Biochemist: Which surface of the target does the binder cover? The target is an NTF2 fold domain-containing protein from Acidobacteriota, possibly just one domain of it, and the design is an 80-residue minibinder.

Target sequence: MRVRVFRSAILLLAAAAVCQSAASYKPTSGFVPDSKTAVAVAEAVLIPVYGKEHIESERPFTATLKRDVWTIEGTLYCLDTKGAKIADCDGGVAVVKISKSDGRVLYMLHGQ

Starting binder: NEEEEEEKRMLITLLKALYSVIQINIQNGQIKLAKAYFETFEEIFEEFQSLVEDNEEDEEIEEYFAEQAFLLKLLIRAAQ

Modelled complex:
């Protein structure tokens, strides 16, 4: 009887060890320490799907921190040719929620 | 070099965020979105690799995200 099961168990243990060593990097102030970082991350995850010009049109993005969760929301603008807001515009803005401590995106929605 | 260290920290944060977005989209069956985000993940990872210095911390972080890229690629392929 060969030790094939033994070799498989060793390979699984090695994979687990590698994953654990990478998890040791933890910035003291969290991965998203301030609102500037939170906005930068939110824009970066939105742009590949919704397009750079679309996301930039929703600036400024407002980041609010509550219990280790950043909530980042865009601004809805509907402007005429003179730059005045149009009250009857349809659309939503991007909303992203990000963990301050570990940098994970917890929630992402765009109303359009 | 302070600018490069700040850039590395931002890239690491972006990689963590993108990983979570890709994983969520795979779990929700949004494979086209997951693939689009994975392309961005790979671009950000290549940029991080261009800043990796010959030190243990940078190389451990690089290895970690290289493994995450490999796992994501497998998960996307399996979900297709």
């Amino acid at each position: 009887m060969r030790v094939r099961v033994f070799r498989s168990a060793i390979l699984l243990l090695a994979a687990a060890a590698v994953c654990q060593s990478a998890a040791s990097y933890k910035p003291t102030s969290g991965f998203v320490p301030d609102s500037k970082t939170a906005v930068a991350v939110a824009e970066a995850v939105l742009i590949p799907v919704y397009g750079k010009e679309h996301i930039e049109s929703e600036r400024p993005f407002t980041a609010t921190l509550k219990r280790d969760v950043w909530t980042i929301e865009g601004t809805l603008y509907c402007l005429d040719t003179k730059g005045a807001k149009i009250a009857d515009c349809d659309g939503g803005v991007a909303v992203v929620k990000i963990s301050k401590s570990d940098g994970r995106v917890l929630y992402m929605l765009h109303g359009q | 070099n302070e600018e490069e260290e700040e850039e590395k920290r931002m890239l690491i944060t972006l990689l963590k965020a993108l990983y979570s977005v890709i994983q969520i989209n795979i779990q929700n069956g949004q494979i086209k979105l997951a693939k689009a985000y994975f392309e961005t993940f790979e671009e950000i990872f290549e940029e991080f690799q261009s800043l990796v210095e010959d030190n243990e911390e940078d190389e451990e972080i690089e290895e970690y995200f290289a493994e995450q890229a490999f796992l994501l690629k497998l998960l996307i392929r399996a979900a297709q």

Structural biologist: It covers a largely hydrophobic helical face, including target A40, V41, V45 and V49, and loops carrying target Y25, F31, R104 and V105. All structures and binding outcomes here are a model's predictions, not measurements.

Biochemist: Trial 1 changes the binder with M10R and Y37T. What happens?

Structural biologist: M10 rests on target T37 and A40, while Y37 touches target V45, V49 and M108 and hydrogen-bonds to the V45 backbone. The result is a large predicted loss against the reference, meaning the best design so far. No reliable pose emerges, and neither change can be blamed alone.

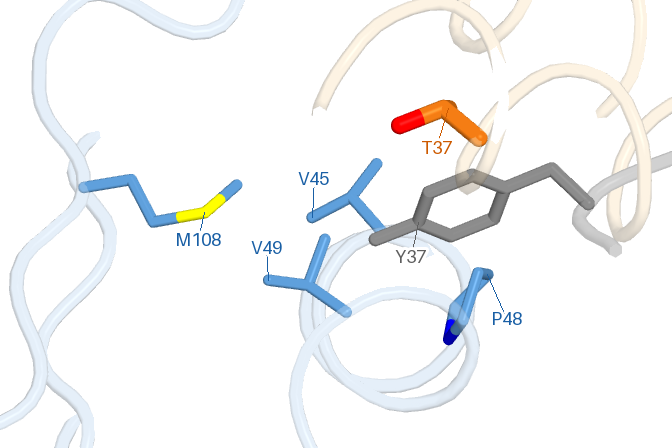
Y37T beside target V45, P48, V49 and M108, with the old side chain gray, the new one orange and target residues blue. The close-ups each come from a single predicted structure, whose polar contacts are dashed; the discussion ignores those that don't recur across predictions.

Biochemist: Trial 2 combines L18A, Q23H, L33A and E63L.

Structural biologist: L33 sits against target V49, L18 and E63 graze target V45 and V18 respectively, and Q23 has no lasting contact. A large predicted loss follows, with the binder's placement uncertain. Trimming both leucines may remove useful hydrophobic packing.

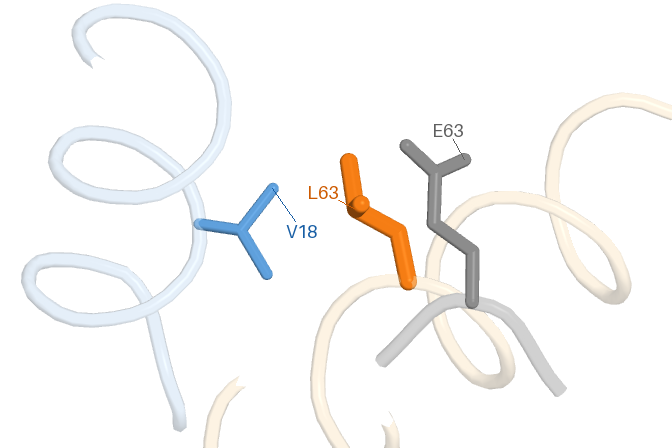
E63L beside target V18.

Biochemist: What about R9E and I61L in trial 3?

Structural biologist: I61 lies against target Y25, which R9 only brushes. The predicted loss is large, leaving no dependable complex. Reversing a charge is the more drastic chemistry, but its effect isn't isolated.

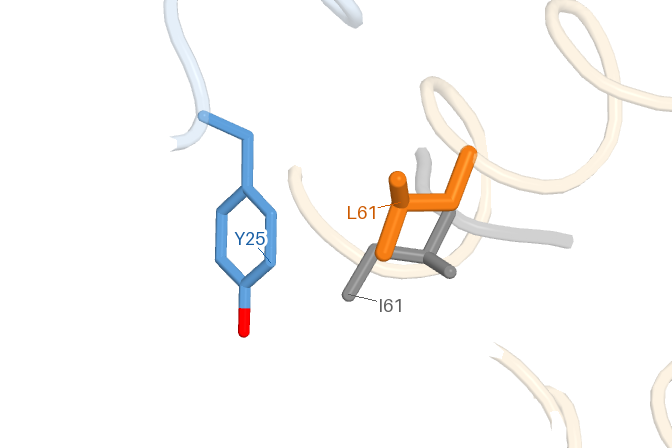
I61L beside target Y25.

Biochemist: Trial 4 is I12T alone.

Structural biologist: I12 contacts target Y25 and F31. This brings a predicted gain, so T12 enters the reference. Threonine only skims those rings, but binder R9 now meets target P33 and hydrogen-bonds to target T37, which binder T13 also touches. The smaller side chain may let the first helix settle better.

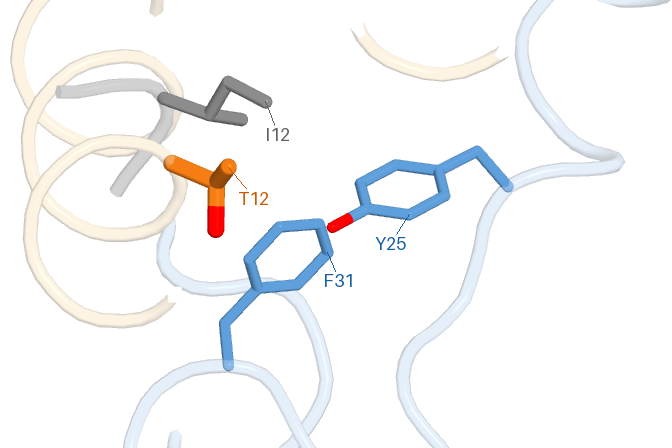
I12T beside target Y25 and F31.

Biochemist: And L33F in trial 5?

Structural biologist: L33, on the second helix, touches target V49. The change gives a predicted loss. Phenylalanine keeps no consistent contact, suggesting that a rigid ring fits less well than leucine.

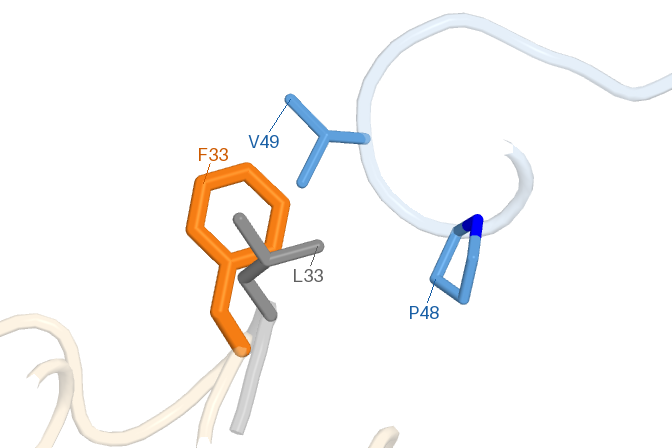
L33F beside target P48 and V49.

Biochemist: Trial 6 makes the change L14W.

Structural biologist: L14, on the first helix, leans on target V41, and replacing it brings a predicted loss. Tryptophan still reaches that valine, but binder T13 loses its packing with target T37. The extra bulk may nudge the helix away.

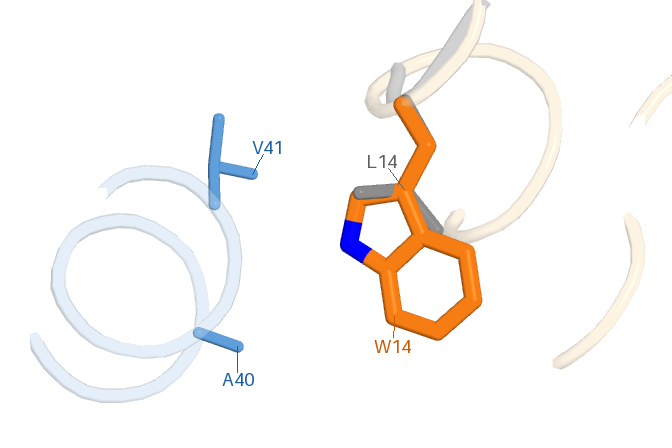
L14W beside target A40 and V41, with the old binder overlaid on the new pose.

Biochemist: How do R9Q and L33Y fare in trial 7?

Structural biologist: R9 touches target P33 and hydrogen-bonds to target T37, while L33 meets target V49. Together the changes produce a predicted loss. Y33 retains the valine contact, but Q9 moves to target P27. The missing hydrogen bond could matter, as could the aromatic ring at 33.

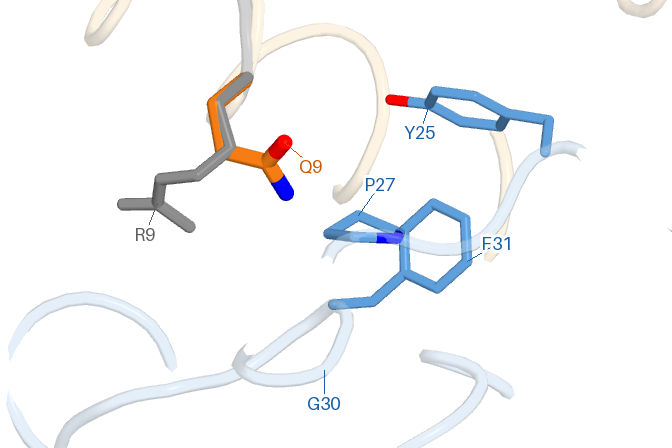
R9Q beside target Y25, P27, G30 and F31, with the old binder overlaid on the new pose.

Biochemist: Trial 8 pairs A17L with T40N.

Structural biologist: A17 lightly touches target V41, V45, G103 and V105, and T40 has no regular partner. There is a large predicted loss and no trustworthy pose. Leucine may overfill the space between the target's helix and loop, though T40N could contribute.

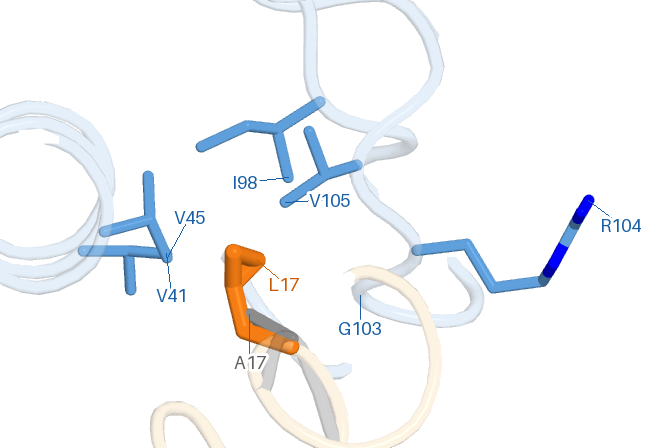
A17L among target V41, V45, G103 and V105, with the variant overlaid on the earlier pose.

Biochemist: Trial 9 brings K16Y, S20L, V21Y and L75Y.

Structural biologist: K16 contacts target F31, D102 and G103. S20 touches target R104 and hydrogen-bonds to the target V105 backbone, V21 meets target V45 and V105, and L75 has no stable contact. The outcome is a large predicted loss, with docking unresolved. Larger side chains may crowd this face, and leucine cannot make serine's side-chain hydrogen bond.

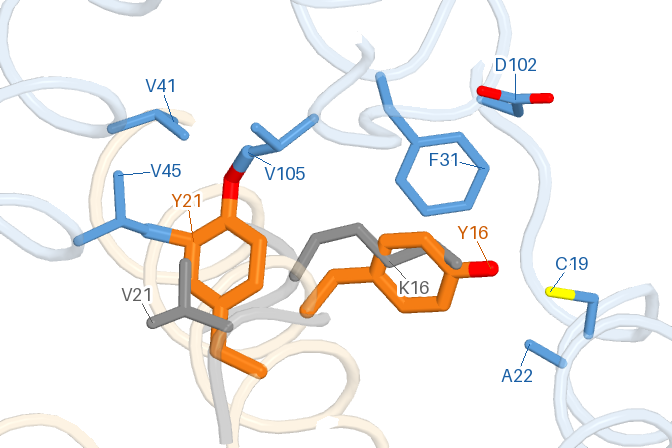
K16Y and V21Y near target F31, V41, V45, D102 and V105.

Biochemist: What of trial 10, with R9S, K16E, S20D and Y64M?

Structural biologist: R9, K16 and S20 hold the contacts just described, and Y64 rests on target A22 and Y25. This set suffers a large predicted loss and cannot be placed reliably. The new acids might be repelled by target D102 and nearby backbone carbonyls, among other possible causes.

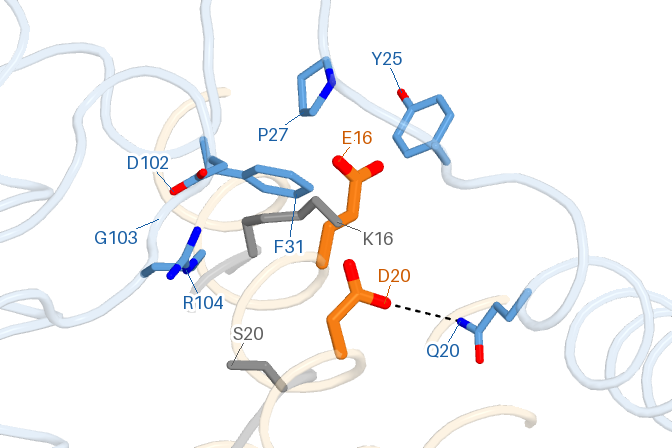
K16E and S20D near target F31, D102, G103 and R104.

Biochemist: Trial 11 combines E2P and Y37S.

Structural biologist: E2 has no lasting contact, while Y37 touches target V45, P48 and V49 and hydrogen-bonds to the V45 backbone. The pair yields a predicted gain, and both join the reference. P2 stays unengaged and S37 only grazes target P48 and V49, but binder L18 now meets target V45, and binder T40 meets target P48. A shorter side chain may let its neighbors approach, although proline's part isn't separated.

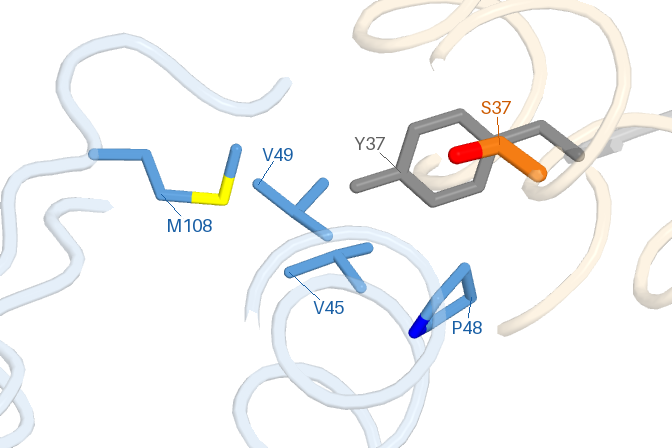
Y37S beside target V45, P48, V49 and M108.

Biochemist: Trial 12 has T12G, V21W, E60H and F65I.

Structural biologist: In this reference T12 and F65 touch target Y25, with T12 also hydrogen-bonding to it. V21 meets target V45 and V105, and E60 brushes target S21. A large predicted loss results, without a credible pose. Tryptophan may be too big between the valines, and the contacts with target Y25 may weaken too.

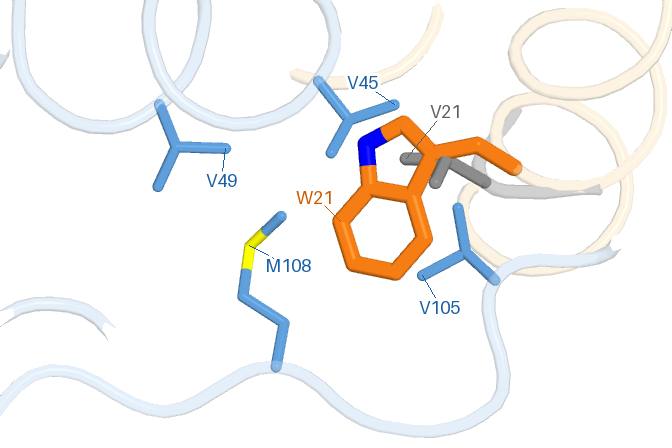
V21W beside target V45, V49, V105 and M108.

Biochemist: And M10E by itself, in trial 13?

Structural biologist: M10 lies across target T37 and A40. The predicted loss is large, and the binder has no settled position. Burying a carboxylate there is probably costly, even with target K36 nearby. The earlier result with M10R is also consistent with a dislike of charge.

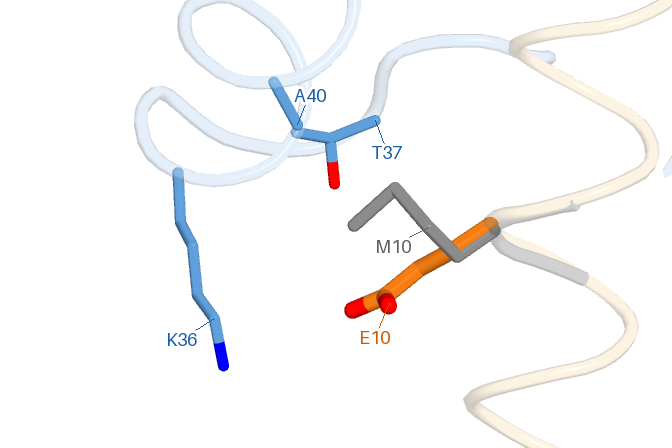
M10E beside target K36, T37 and A40, with the variant overlaid on the earlier pose.

Biochemist: Trial 14 is I61R.

Structural biologist: I61, on the third helix, contacts target Y25. A predicted gain puts R61 into the reference. Arginine keeps that contact, joined by binder E57, while binder R9 reaches target P27 and binder V21 reaches target M108. Binder M10 loses target A40, binder K16 loses its packing with target G103, and binder T12 loses its hydrogen bond. Arginine can lie favorably against an aromatic ring, which may help, but these scattered exchanges leave the cause uncertain.

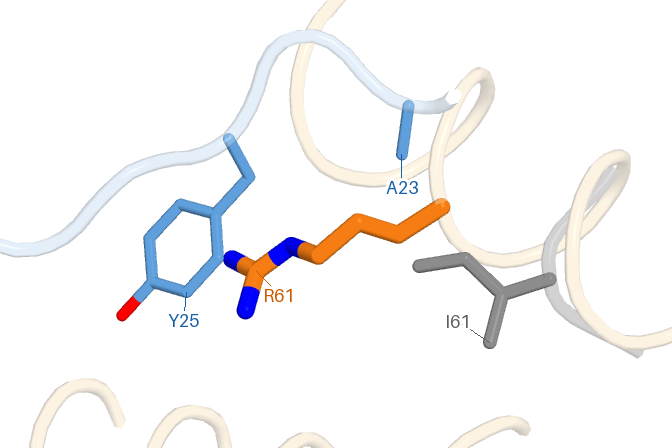
I61R beside target A23 and Y25.

Biochemist: Trial 15 brings M10I, T13G, S20N and S37Y.

Structural biologist: M10 touches target T37, and T13 rests on target F31 and hydrogen-bonds to its backbone. S20 contacts target R104 and V105, bonding to the latter's backbone, and S37 skims target P48 and V49. The combination is a predicted gain and becomes the reference.

The pose shifts. N20 hydrogen-bonds to the backbone of target D102 and G103 and still touches target R104. Y37 lies against target V45 and P48 and recovers its backbone bond, while I10 and G13 make only glancing contacts. Binder E6 gains a salt bridge to target K36, binder L14 reaches target A40, and binder A17 meets target V41. In exchange, binder R9 leaves target P27, binder T12 leaves target Y25, and binder K16 loses a bond to the target D102 backbone. Glycine may allow a closer approach while asparagine's amide anchors the loop, but no single change can take the credit.

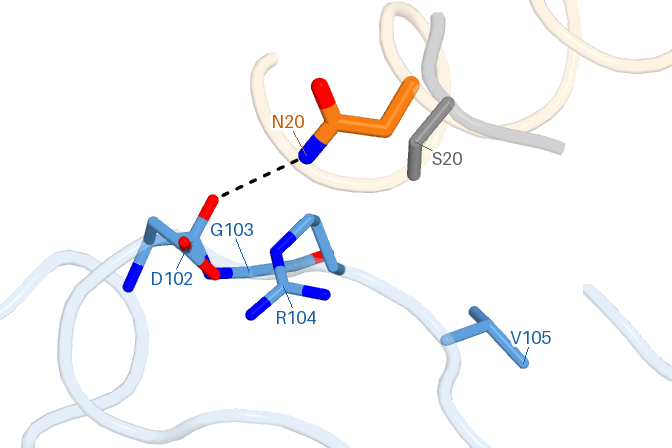
S20N beside target D102, G103, R104 and V105.

Biochemist: What does T12L do in trial 16?

Structural biologist: T12 now rests on target F31. Predicted binding is about level, so the reference keeps threonine. Leucine only brushes target Y25 and F31, while binder R9 gains a salt bridge to target D34 and binder I10 settles on target T37. These may offset the looser ring contact.

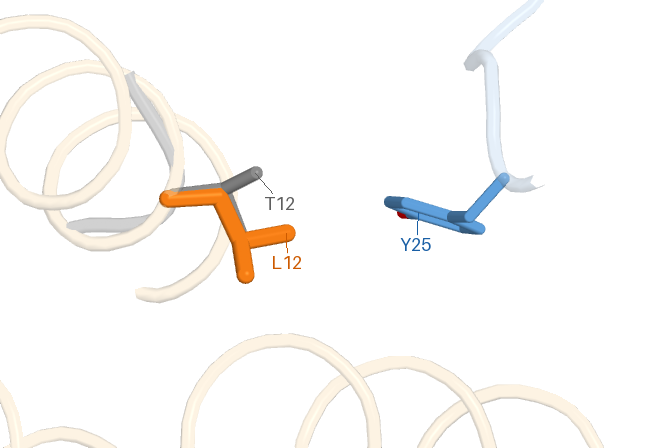
T12L beside target Y25, with the old binder overlaid on the new pose.

Biochemist: Trial 17 is I10V.

Structural biologist: I10 grazes target K36, T37 and A40. The prediction hardly moves, and the reference stands. Both V10 and binder E6 now pack against target K36. In this pose either branched, nonpolar residue seems adequate.

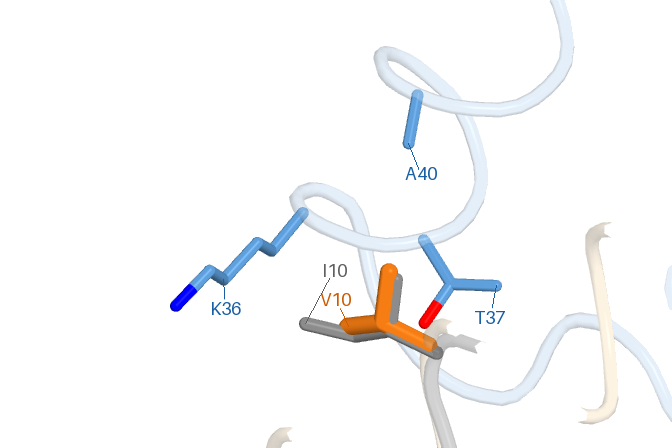
I10V beside target K36, T37 and A40.

Biochemist: And Y64L in trial 18?

Structural biologist: Y64 contacts target Y25 and F31. The change is roughly neutral for predicted binding and isn't kept. Leucine touches both rings, binder K16 regains its bond to the target D102 backbone, and binder E57 and E67 meet target Y25 and A22 respectively. Hydrophobic contact apparently suffices here without an aromatic ring.

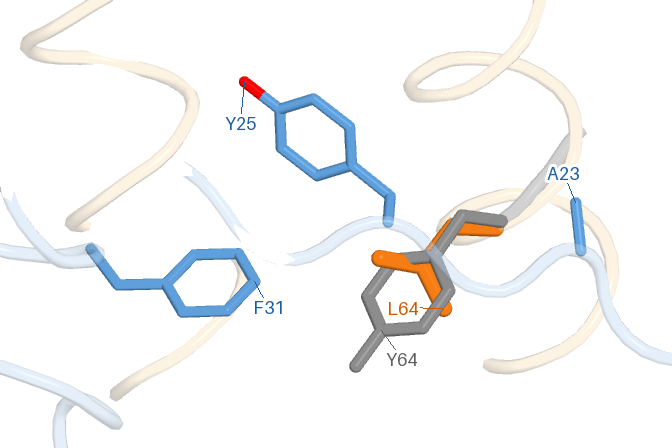
Y64L beside target A23, Y25 and F31, with the old binder overlaid on the new pose.

Biochemist: Trial 19 pairs A17R with Y37R.

Structural biologist: A17 sits on target V41, while Y37 covers target V45 and P48 and makes its backbone hydrogen bond. The pair causes a large predicted loss, with no convincing complex. Long, charged side chains probably suit this nonpolar face poorly, though either could be responsible.

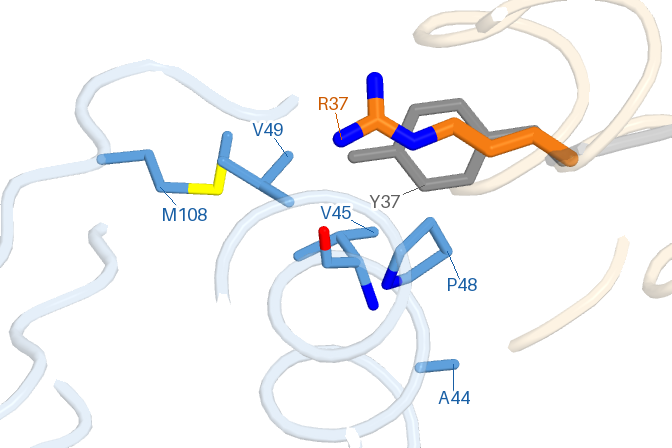
Y37R beside target A44, V45, P48, V49 and M108, with the variant overlaid on the earlier pose.

Biochemist: Which design is best overall?

Structural biologist: The one from trial 15, a large predicted gain over the start with a confidently modelled interface. It carries E2P, M10I, I12T, T13G, S20N and I61R, with position 37 back at tyrosine.

Final binder: NPEEEEEKRILTGLLKALYNVIQINIQNGQIKLAKAYFETFEEIFEEFQSLVEDNEEDEEREEYFAEQAFLLKLLIRAAQ

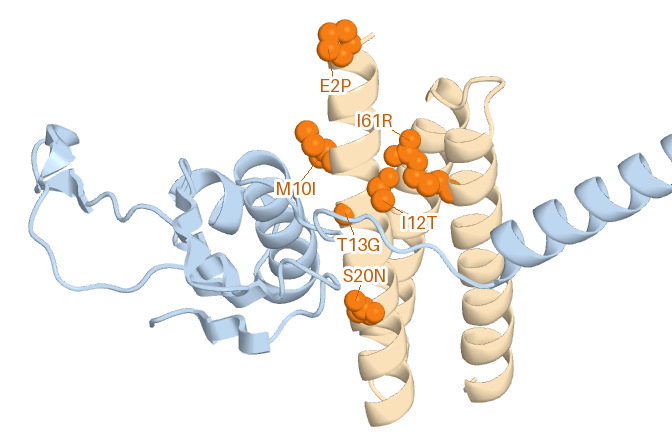
The final complex, with the target pale blue, the binder pale orange and side chains that differ from the start as orange spheres.

Biochemist: So what does this target want from a binder?

Structural biologist: The predictions favor compact nonpolar residues, binder L14, A17, V21 and L33, along the target helix from A40 to V49. Binder Y37 adds packing and a backbone hydrogen bond, though serine also appears there in an improved design. Around target Y25 and F31, they favor binder T12 over the starting isoleucine, R61, and Y64, with leucine about as good at 12 or 64. Binder K16 and N20 engage the target loop around D102, and binder E6 pairs with target K36.

They disfavor glutamate at binder position 10, where methionine, isoleucine and valine are accommodated, along with tryptophan at 14 and phenylalanine at 33. Bulky residues at 17 or 21 and acids at 16 or 20 also look risky, although that evidence comes only from combined changes.